# Side-chain requirements of a minibinder for a lactococcin 972 family bacteriocin

A surface built mainly from strands and loops poses a mixed chemical problem for a helical binder. Where arginines, aromatic rings and small polar residues lie close together, the binder must cover nonpolar groups without depriving their polar neighbours of partners. This problem was examined with a 93-residue minibinder and a lactococcin 972 family bacteriocin from Cellulomonas, whose sequence here may represent only one domain.

Target sequence: MHSRRTITTLTLSAALALGGLTAATPAQAYDYLHDGVRIRSEPYTYAGVVGAGYPGQGAERLGLRQGSTYSYSNQWGTGTSSLWARNRNLVTGAVGWSGSFLIS

Starting design: QEEEEEEEEEELLELASAELRELLQEALEKGLFDDETLLDRVREILRENGLSIDELFFVAQEVARESQKKFPKKAETFWEFVKRVKRELRRLQ

A model of the two together, with the target as the first chain:
């Protein structure tokens, strides 16, 4: 089968550049669910902290990975998870890993 | 390590969960949370695609987030249904 997924990611990046920051980011924009969501260098609870996220700043999800187990409590549920999201804080520019259930 | 591995893992999850996402989106938009066949269909999709409860919750959060602005009341009712599914799946373990 010759059908392949084109690199839509690059197209989305170009669209973001064209849309500017005053326009709402596409539906893929996320946000931090509580104050001081840590942004870590690796998807582990013991990894160094490279930044923090706060509700209202916005987050761009860059990837997903399994890592160490963390606890979460948000408006949709409570529990533990090992799913982490690489993300970029849209206000500060910090890039790193946060528990996936700590951003949405 | 490399961004390509992280993007590949996300793509695999998106492919494996596409049917689940479509089902949950339709249920949310139509407000069809009382249908017992919906619970059975969710269970079947999880088994068929090798999805865990954790991955169900990930997809459910994505659906709710995407729908929150358009259908805030339905998104709240949808989440109560997802919690019920979680309870029922745990009883079967």
């Amino acid at each position: 089968m010759h059908s392949r997924r084109t690199i839509t990611t690059l197209t989305l990046s170009a669209a973001l550049a064209l849309g500017g920051l005053t326009a709402a980011t596409p539906a893929q924009a996320y946000d931090y669910l509580h104050d001081g969501v840590r942004i870590r260098s690796e998807p582990y609870t013991y990894a160094g902290v490279v930044g923090a996220g706060y509700p209202g700043q916005g987050a761009e999800r860059l990837g997903l990975r399994q890592g160490s187990t963390y606890s979460y409590s948000n408006q949709w549920g409570t529990g533990t998870s090992s799913l982490w999201a690489r993300n970029r804080n849209l206000v500060t520019g910090a890039v790193g890993w946060s528990g996936s259930f700590l951003i949405s | 390590q490399e961004e390509e591995e992280e993007e590949e893992e996300e793509e695999l999850l998106e492919l494996a969960s596409a049917e689940l996402r479509e089902l949950l989106q339709e249920a949310l938009e139509k407000g069809l949370f009382d249908d017992e066949t919906l619970l059975d269909r969710v269970r079947e999709i999880l088994r068929e695609n090798g999805l865990s409860i954790d991955e169900l919750f990930f997809v459910a959060q994505e659906v709710a987030r995407e729908s929150q602005k358009k259908f805030p009341k339905k998104a709240e009712t949808f989440w109560e249904f997802v919690k019920r599914v979680k309870r029922e799946l745990r009883r079967l373990q």

Nothing was measured: all structures were predicted, and every effect on binding was inferred from computed assessments of their interfaces. Each round was compared with the working design, the best obtained up to that point. The starting design could not be placed reliably on the target. Below, target residues are labelled as such, and all others belong to the binder.

## Round 1: W79H

W79H, in helix 4, was predicted to be beneficial and was carried forward. The binder acquired a defined position, with H79 lying against target Q75 and W76 and hydrogen bonding to the latter. A smaller, more polar ring may have suited this loop better, although the tryptophan offered no reliable contacts for comparison.

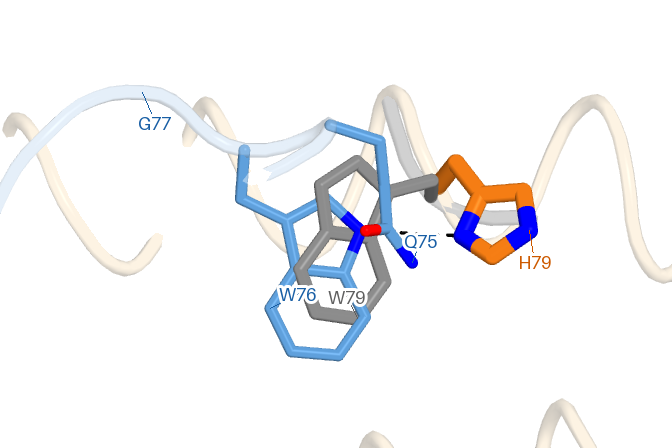
W79H beside target Q75, W76 and G77, with the old side chain in gray, the new one in orange and target residues in blue. In every panel, a dashed line is a polar contact in that particular model; some don't hold up in repeat predictions, and the text doesn't count them.

## Round 2: E6R

E6R, in helix 1, gave a poorer predicted binder and was discarded. E6 had rested against target R86 and W97, forming a salt bridge with the arginine. Reversing its charge presumably turned attraction into repulsion, and the binder's placement became uncertain.

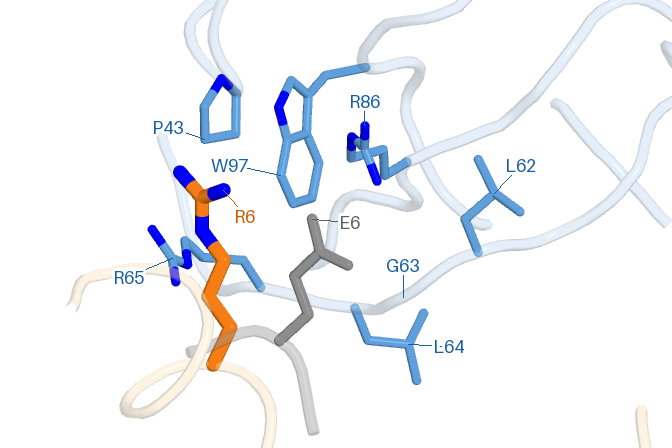
E6R near target R65, R86 and W97, with the variant overlaid on the earlier pose.

## Round 3: V82N

V82N, in helix 4, was predicted to be deleterious and was dropped. V82 had made nonpolar contact with target W76, whereas the variant had no dependable binding mode. An amide is costly to remove from water and was probably an inferior partner for the indole ring.

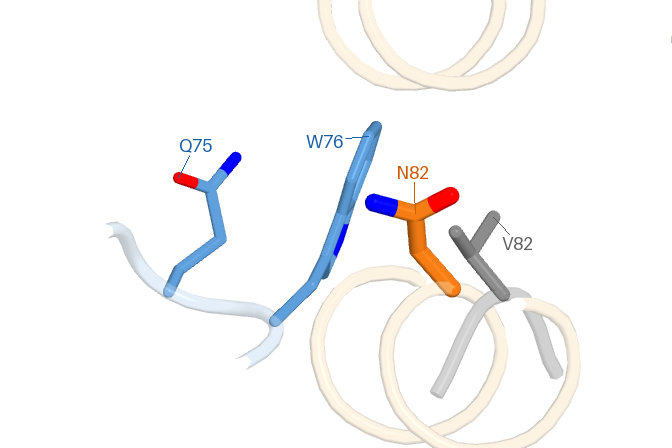
V82N near target Q75 and W76, with the variant overlaid on the earlier pose.

## Round 4: S52R and R65K

Together, S52R in a loop and R65K in helix 3 were predicted to be neutral, so neither was retained. Unlike serine, R52 reached target Q66 and hydrogen bonded to target S82. K65 kept the arginine's bond to the backbone of target A29 but not its contact with target Y30. Elsewhere, E9 paired with target R65 and E55 bonded to target Q66, while H79 left target Q75 and K83 left target W76. Gains and losses may have cancelled.

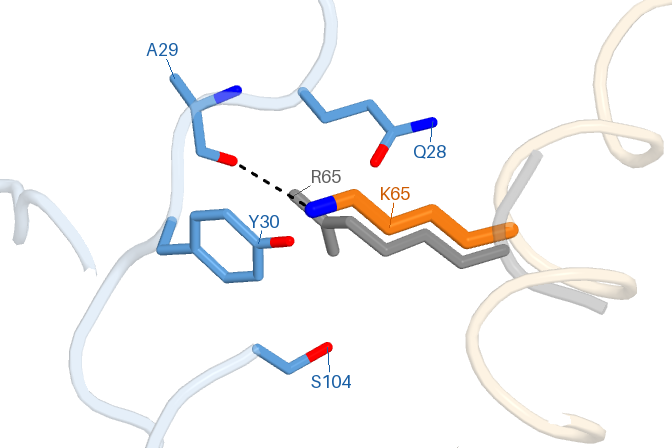
R65K near target A29, Y30 and S104, with the old binder overlaid on the new pose.

## Round 5: Q61H, E66D and K86H

Combining Q61H and E66D in helix 3 with K86H in helix 4 produced a far poorer predicted binder, which was rejected. Q61 had contacted target W76 and F101, K86 had bonded to the backbone of target T78, and E66 had lacked a consistent partner. The variant could not be positioned reliably, and no single edit could be blamed.

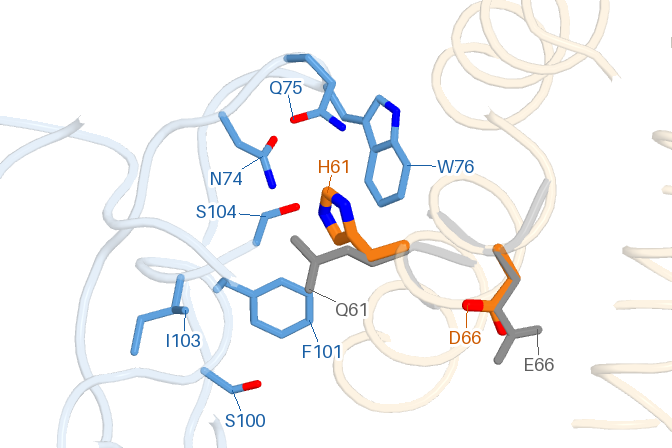
Q61H and E66D near target W76, F101 and S104, with the variant overlaid on the earlier pose.

## Round 6: L32V, A60L and R65K

The loop edit L32V, with A60L and R65K in helix 3, was predicted to be beneficial, and all three entered the working design. Position 32 had no persistent target contact before or after. L60 lost the alanine's contact with target W76, which A64 now touched. K65 gave up target Y30 and bonded to the backbone of both target A29 and S104, while K86 switched its hydrogen bond from target T78 to Y72. A small adjustment in fit may explain the gain, but individual contributions were unresolved.

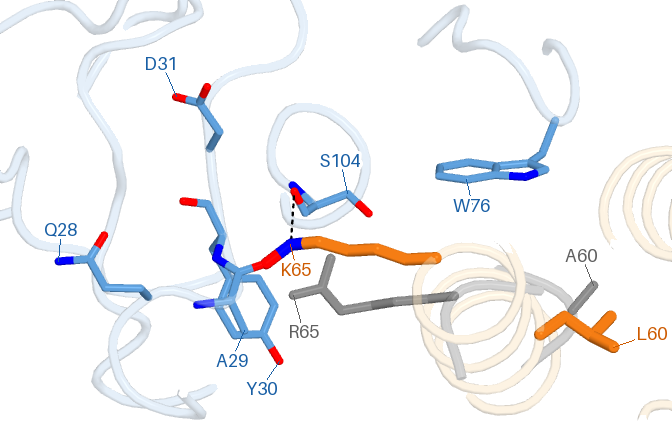
R65K and A60L near target A29, Y30, W76 and S104.

## Round 7: Q25R, S52R and A64G

Q25R in helix 1, S52R in the loop and A64G in helix 3 were jointly predicted to be deleterious and were set aside. No reliable complex emerged. Of the original residues, only A64 had consistently touched the target, at its W76. Glycine removes that methyl group and tends to destabilize helices, making it a plausible but unproven cause.

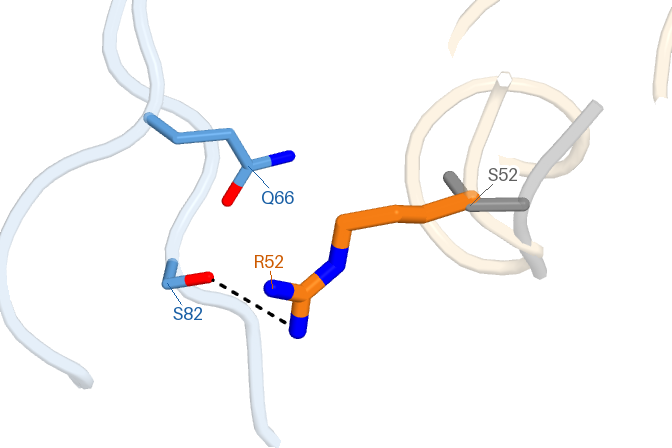
S52R near target Q66 and S82.

## Round 8: D54E, Q61D and A64V

The helix 3 edits D54E, Q61D and A64V gave a much poorer predicted binder and were abandoned. D54 had hydrogen bonded to target S81 and the backbone of target S82. Q61 had bonded to target N74 and lain against target W76 and F101, and A64 had also touched that tryptophan. The longer acid, the charge beside aromatic rings or the branched valine could each have cost the binder its defined position.

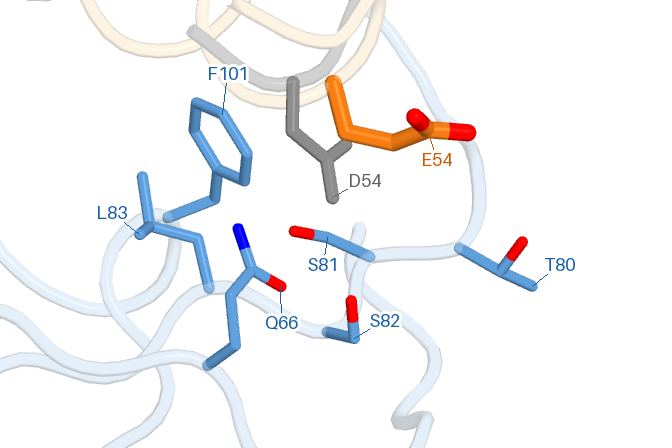
D54E near target Q66, S81 and S82, with the variant overlaid on the earlier pose.

## Round 9: F57Y, F58M and E62S

F57Y, F58M and E62S, all in helix 3, were predicted to be strongly deleterious and were not kept. F57 had contacted target F101, and F58 had nestled among target R61, L64, L83 and F101. E62 had bonded to target Y30 and formed a salt bridge with target R61. Disturbing both the hydrophobic centre and its charged rim probably explained why no clear binding mode remained.

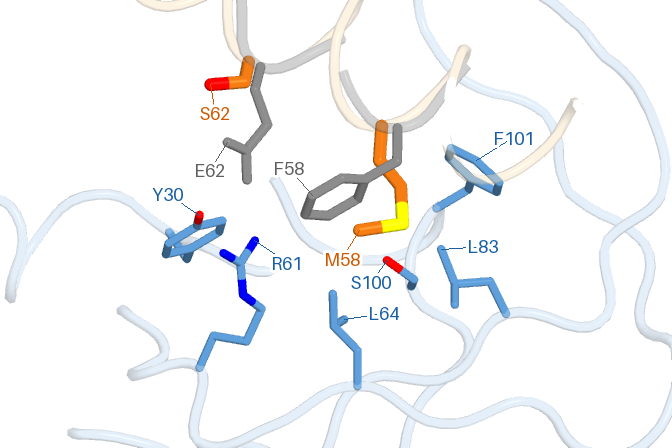
F58M and E62S near target Y30, R61, L64 and F101, with the variant overlaid on the earlier pose.

## Round 10: D54Q, A64V and K83D

With D54Q and A64V in helix 3 and K83D in helix 4, the design became a far poorer predicted binder, and the edits were discarded. Its placement was again uncertain. Glutamine may have fitted the D54 site at target S81 and S82 badly, while A64 and K83 had both bordered target W76. As in round 8, positions 54 and 64 changed together, so their effects were inseparable.

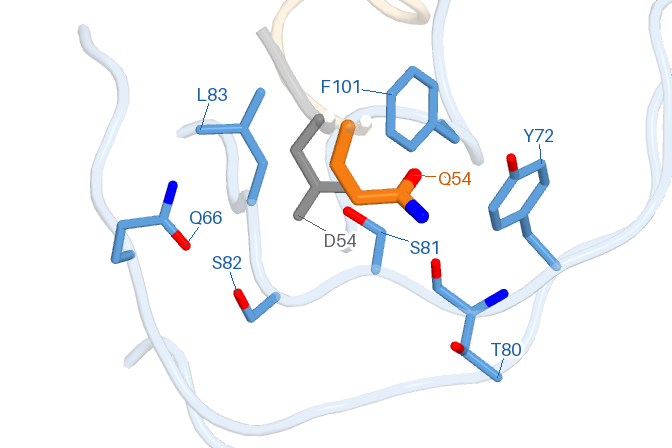
D54Q near target S81, S82 and L83, with the variant overlaid on the earlier pose.

## Round 11: E9L and K86H

E9L in helix 1 and K86H in helix 4 were predicted to be strongly beneficial and were adopted together. E9 had only grazed the target, whereas L9 settled against target L64, a natural hydrophobic partner. H86 exchanged the lysine's bond to target Y72 for contact with target W76. The binder shifted, adding hydrogen bonds from D54 to target Q66 and the backbone of target L83, while E62 lost its salt bridge and A64 left target W76. Better packing at both positions may have contributed, but neither edit was tested alone.

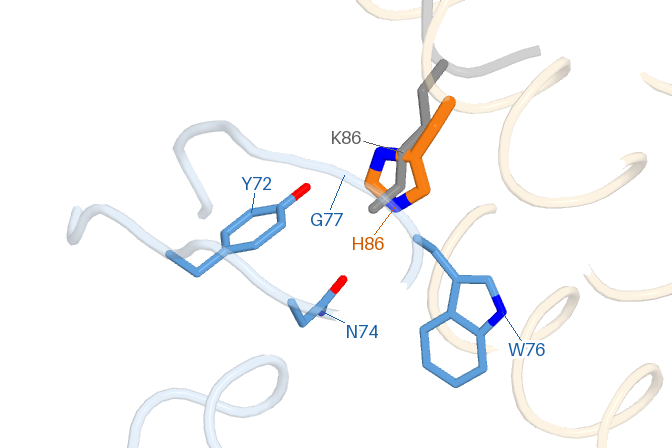
K86H near target Y72, N74 and W76.

## Round 12: S52R

S52R alone yielded a better predicted binder and joined the working design. Serine had only brushed target Q66, but arginine lay along it and hydrogen bonded to both it and target S82. Its length and polar tip apparently suited this edge of the site. In rounds 4 and 7, the accompanying edits or the earlier binding arrangement may have masked the benefit.

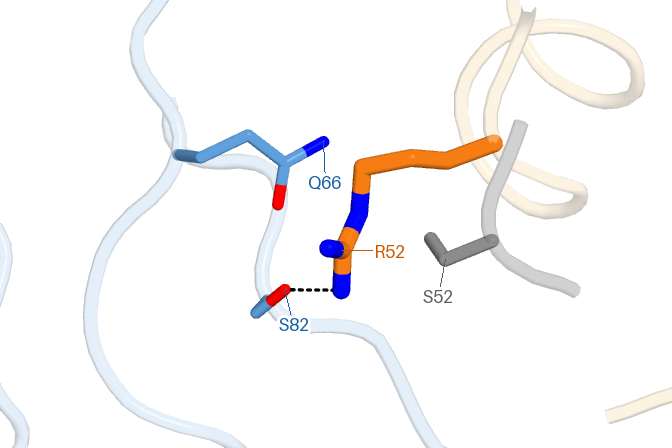
S52R beside target Q66 and S82.

## Round 13: F57I

F57I, in helix 3, was predicted to be neutral and was not adopted. Isoleucine preserved the contact with target F101, and F58 additionally touched target S100. Hydrophobic bulk therefore seemed sufficient here, without an aromatic ring.

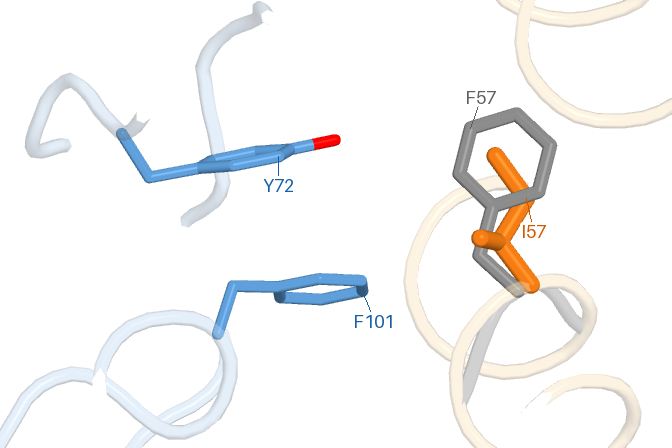
F57I near target Y72 and F101.

## Round 14: R52Y, Q61V and K65E

R52Y in the loop, with Q61V and K65E in helix 3, was predicted to be severely deleterious, leaving the working design unchanged. Y52 lost the arginine's hydrogen bonds, and V61 contacted target Y72 in place of W76. Position 65 moved from target W76 and S104 to bond with target S81 and S82. In this shifted arrangement, E6 lost target R86 and W97, and L9 lost target L64. The new contacts apparently failed to compensate.

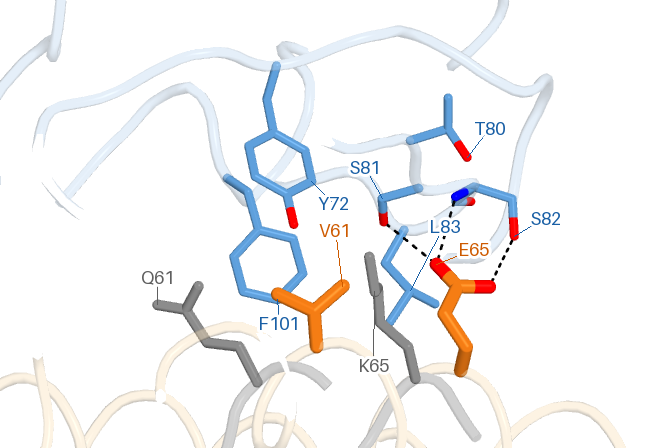
K65E and Q61V near target Y72, S81, S82 and F101, with the old binder overlaid on the new pose.

## Round 15: Q61H

On its own, Q61H in helix 3 gave a far poorer predicted binder and was rejected. Histidine still touched target W76 and F101, although R52 lost its hydrogen bond to target Q66. These contacts hardly explained so large a decline. A rigid ring may have fitted less well than flexible glutamine, possibly also in round 5.

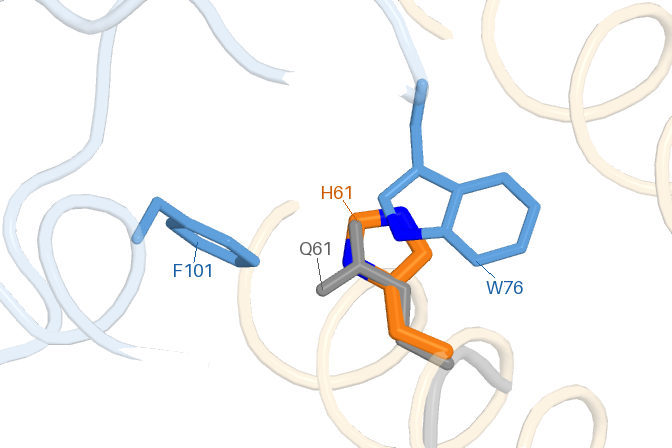
Q61H beside target W76 and F101.

## Round 16: Q61H and E80Q

Pairing Q61H with E80Q in helix 4 was also predicted to be strongly deleterious, and neither edit was kept. Position 80 had no lasting target contact in either form. H61 retained its aromatic neighbours and R52 again lost its bond to target Q66, so Q61H probably sufficed to explain the result.

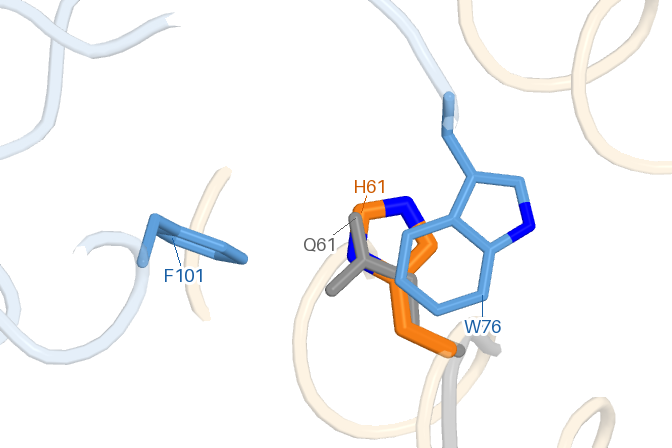
Q61H near target W76 and F101 in the variant also carrying E80Q.

## Round 17: E55H

E55H, in helix 3, made a much poorer predicted binder and was discarded. Histidine kept the glutamate's hydrogen bond to target Q66, but D54 lost its own, and E6 lost its salt bridge to target R86. The return of the salt bridge between E62 and target R61 did not compensate. The glutamate's shape or charge may have supported the wider polar network.

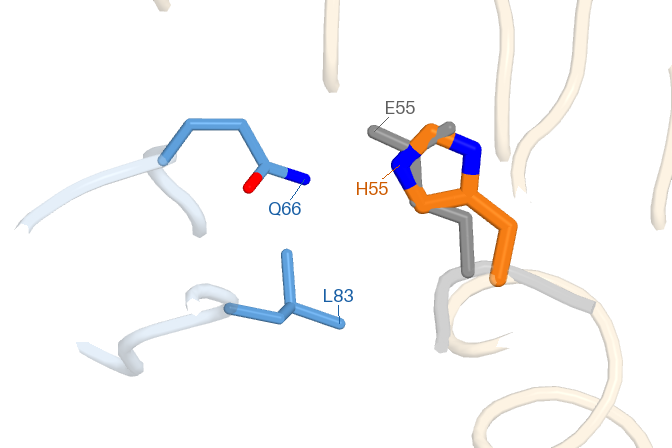
E55H near target Q66 and L83.

## What the predictions favoured

The round 12 design was the best overall, carrying E9L, L32V, S52R, A60L, R65K, W79H and K86H. It had a confidently modelled interface and was a far better predicted binder than the start.

Final design: QEEEEEEELEELLELASAELRELLQEALEKGVFDDETLLDRVREILRENGLRIDELFFVLQEVAKESQKKFPKKAETFHEFVKRVHRELRRLQ

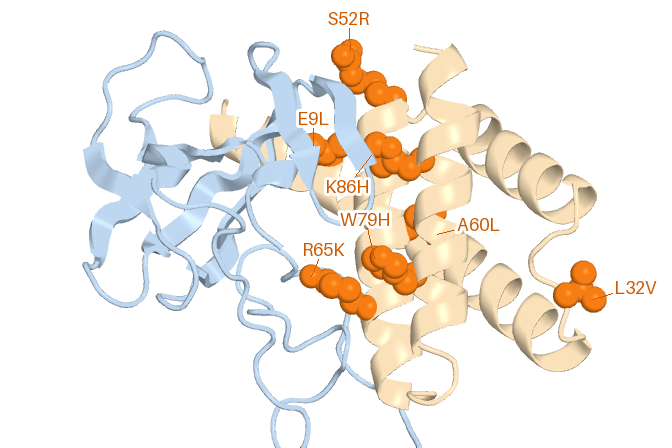
The final complex, with the target in pale blue, the binder in pale orange and side chains that differ from the start as orange spheres.

The predictions favoured a hydrophobic centre, with F58 against target R61, L64 and L83, L9 against target L64, and phenylalanine or isoleucine at 57 against target F101. Glutamine was preferred at 61, next to target W76 and F101. Target W76 was also flanked by K65, H79, V82 and K83, with single edits supporting histidine at 79 and valine at 82. H86 finally lay against target Y72, G77 and T78.

Around this centre, the models favoured matched polar groups. The helix 1 glutamates E2, E5, E6 and E10 paired with target arginines R65, R86 and R61, while R52, D54 and E55 engaged target Q66, S81 and S82. Only E6, R52 and E55 among these were tested singly.

The predictions argued against arginine at 6, asparagine at 82, and histidine at 55 or 61, even where histidine preserved the local contacts. Replacing D54, F58, E62 or A64 was disfavoured only in combinations, which warranted caution without establishing a requirement.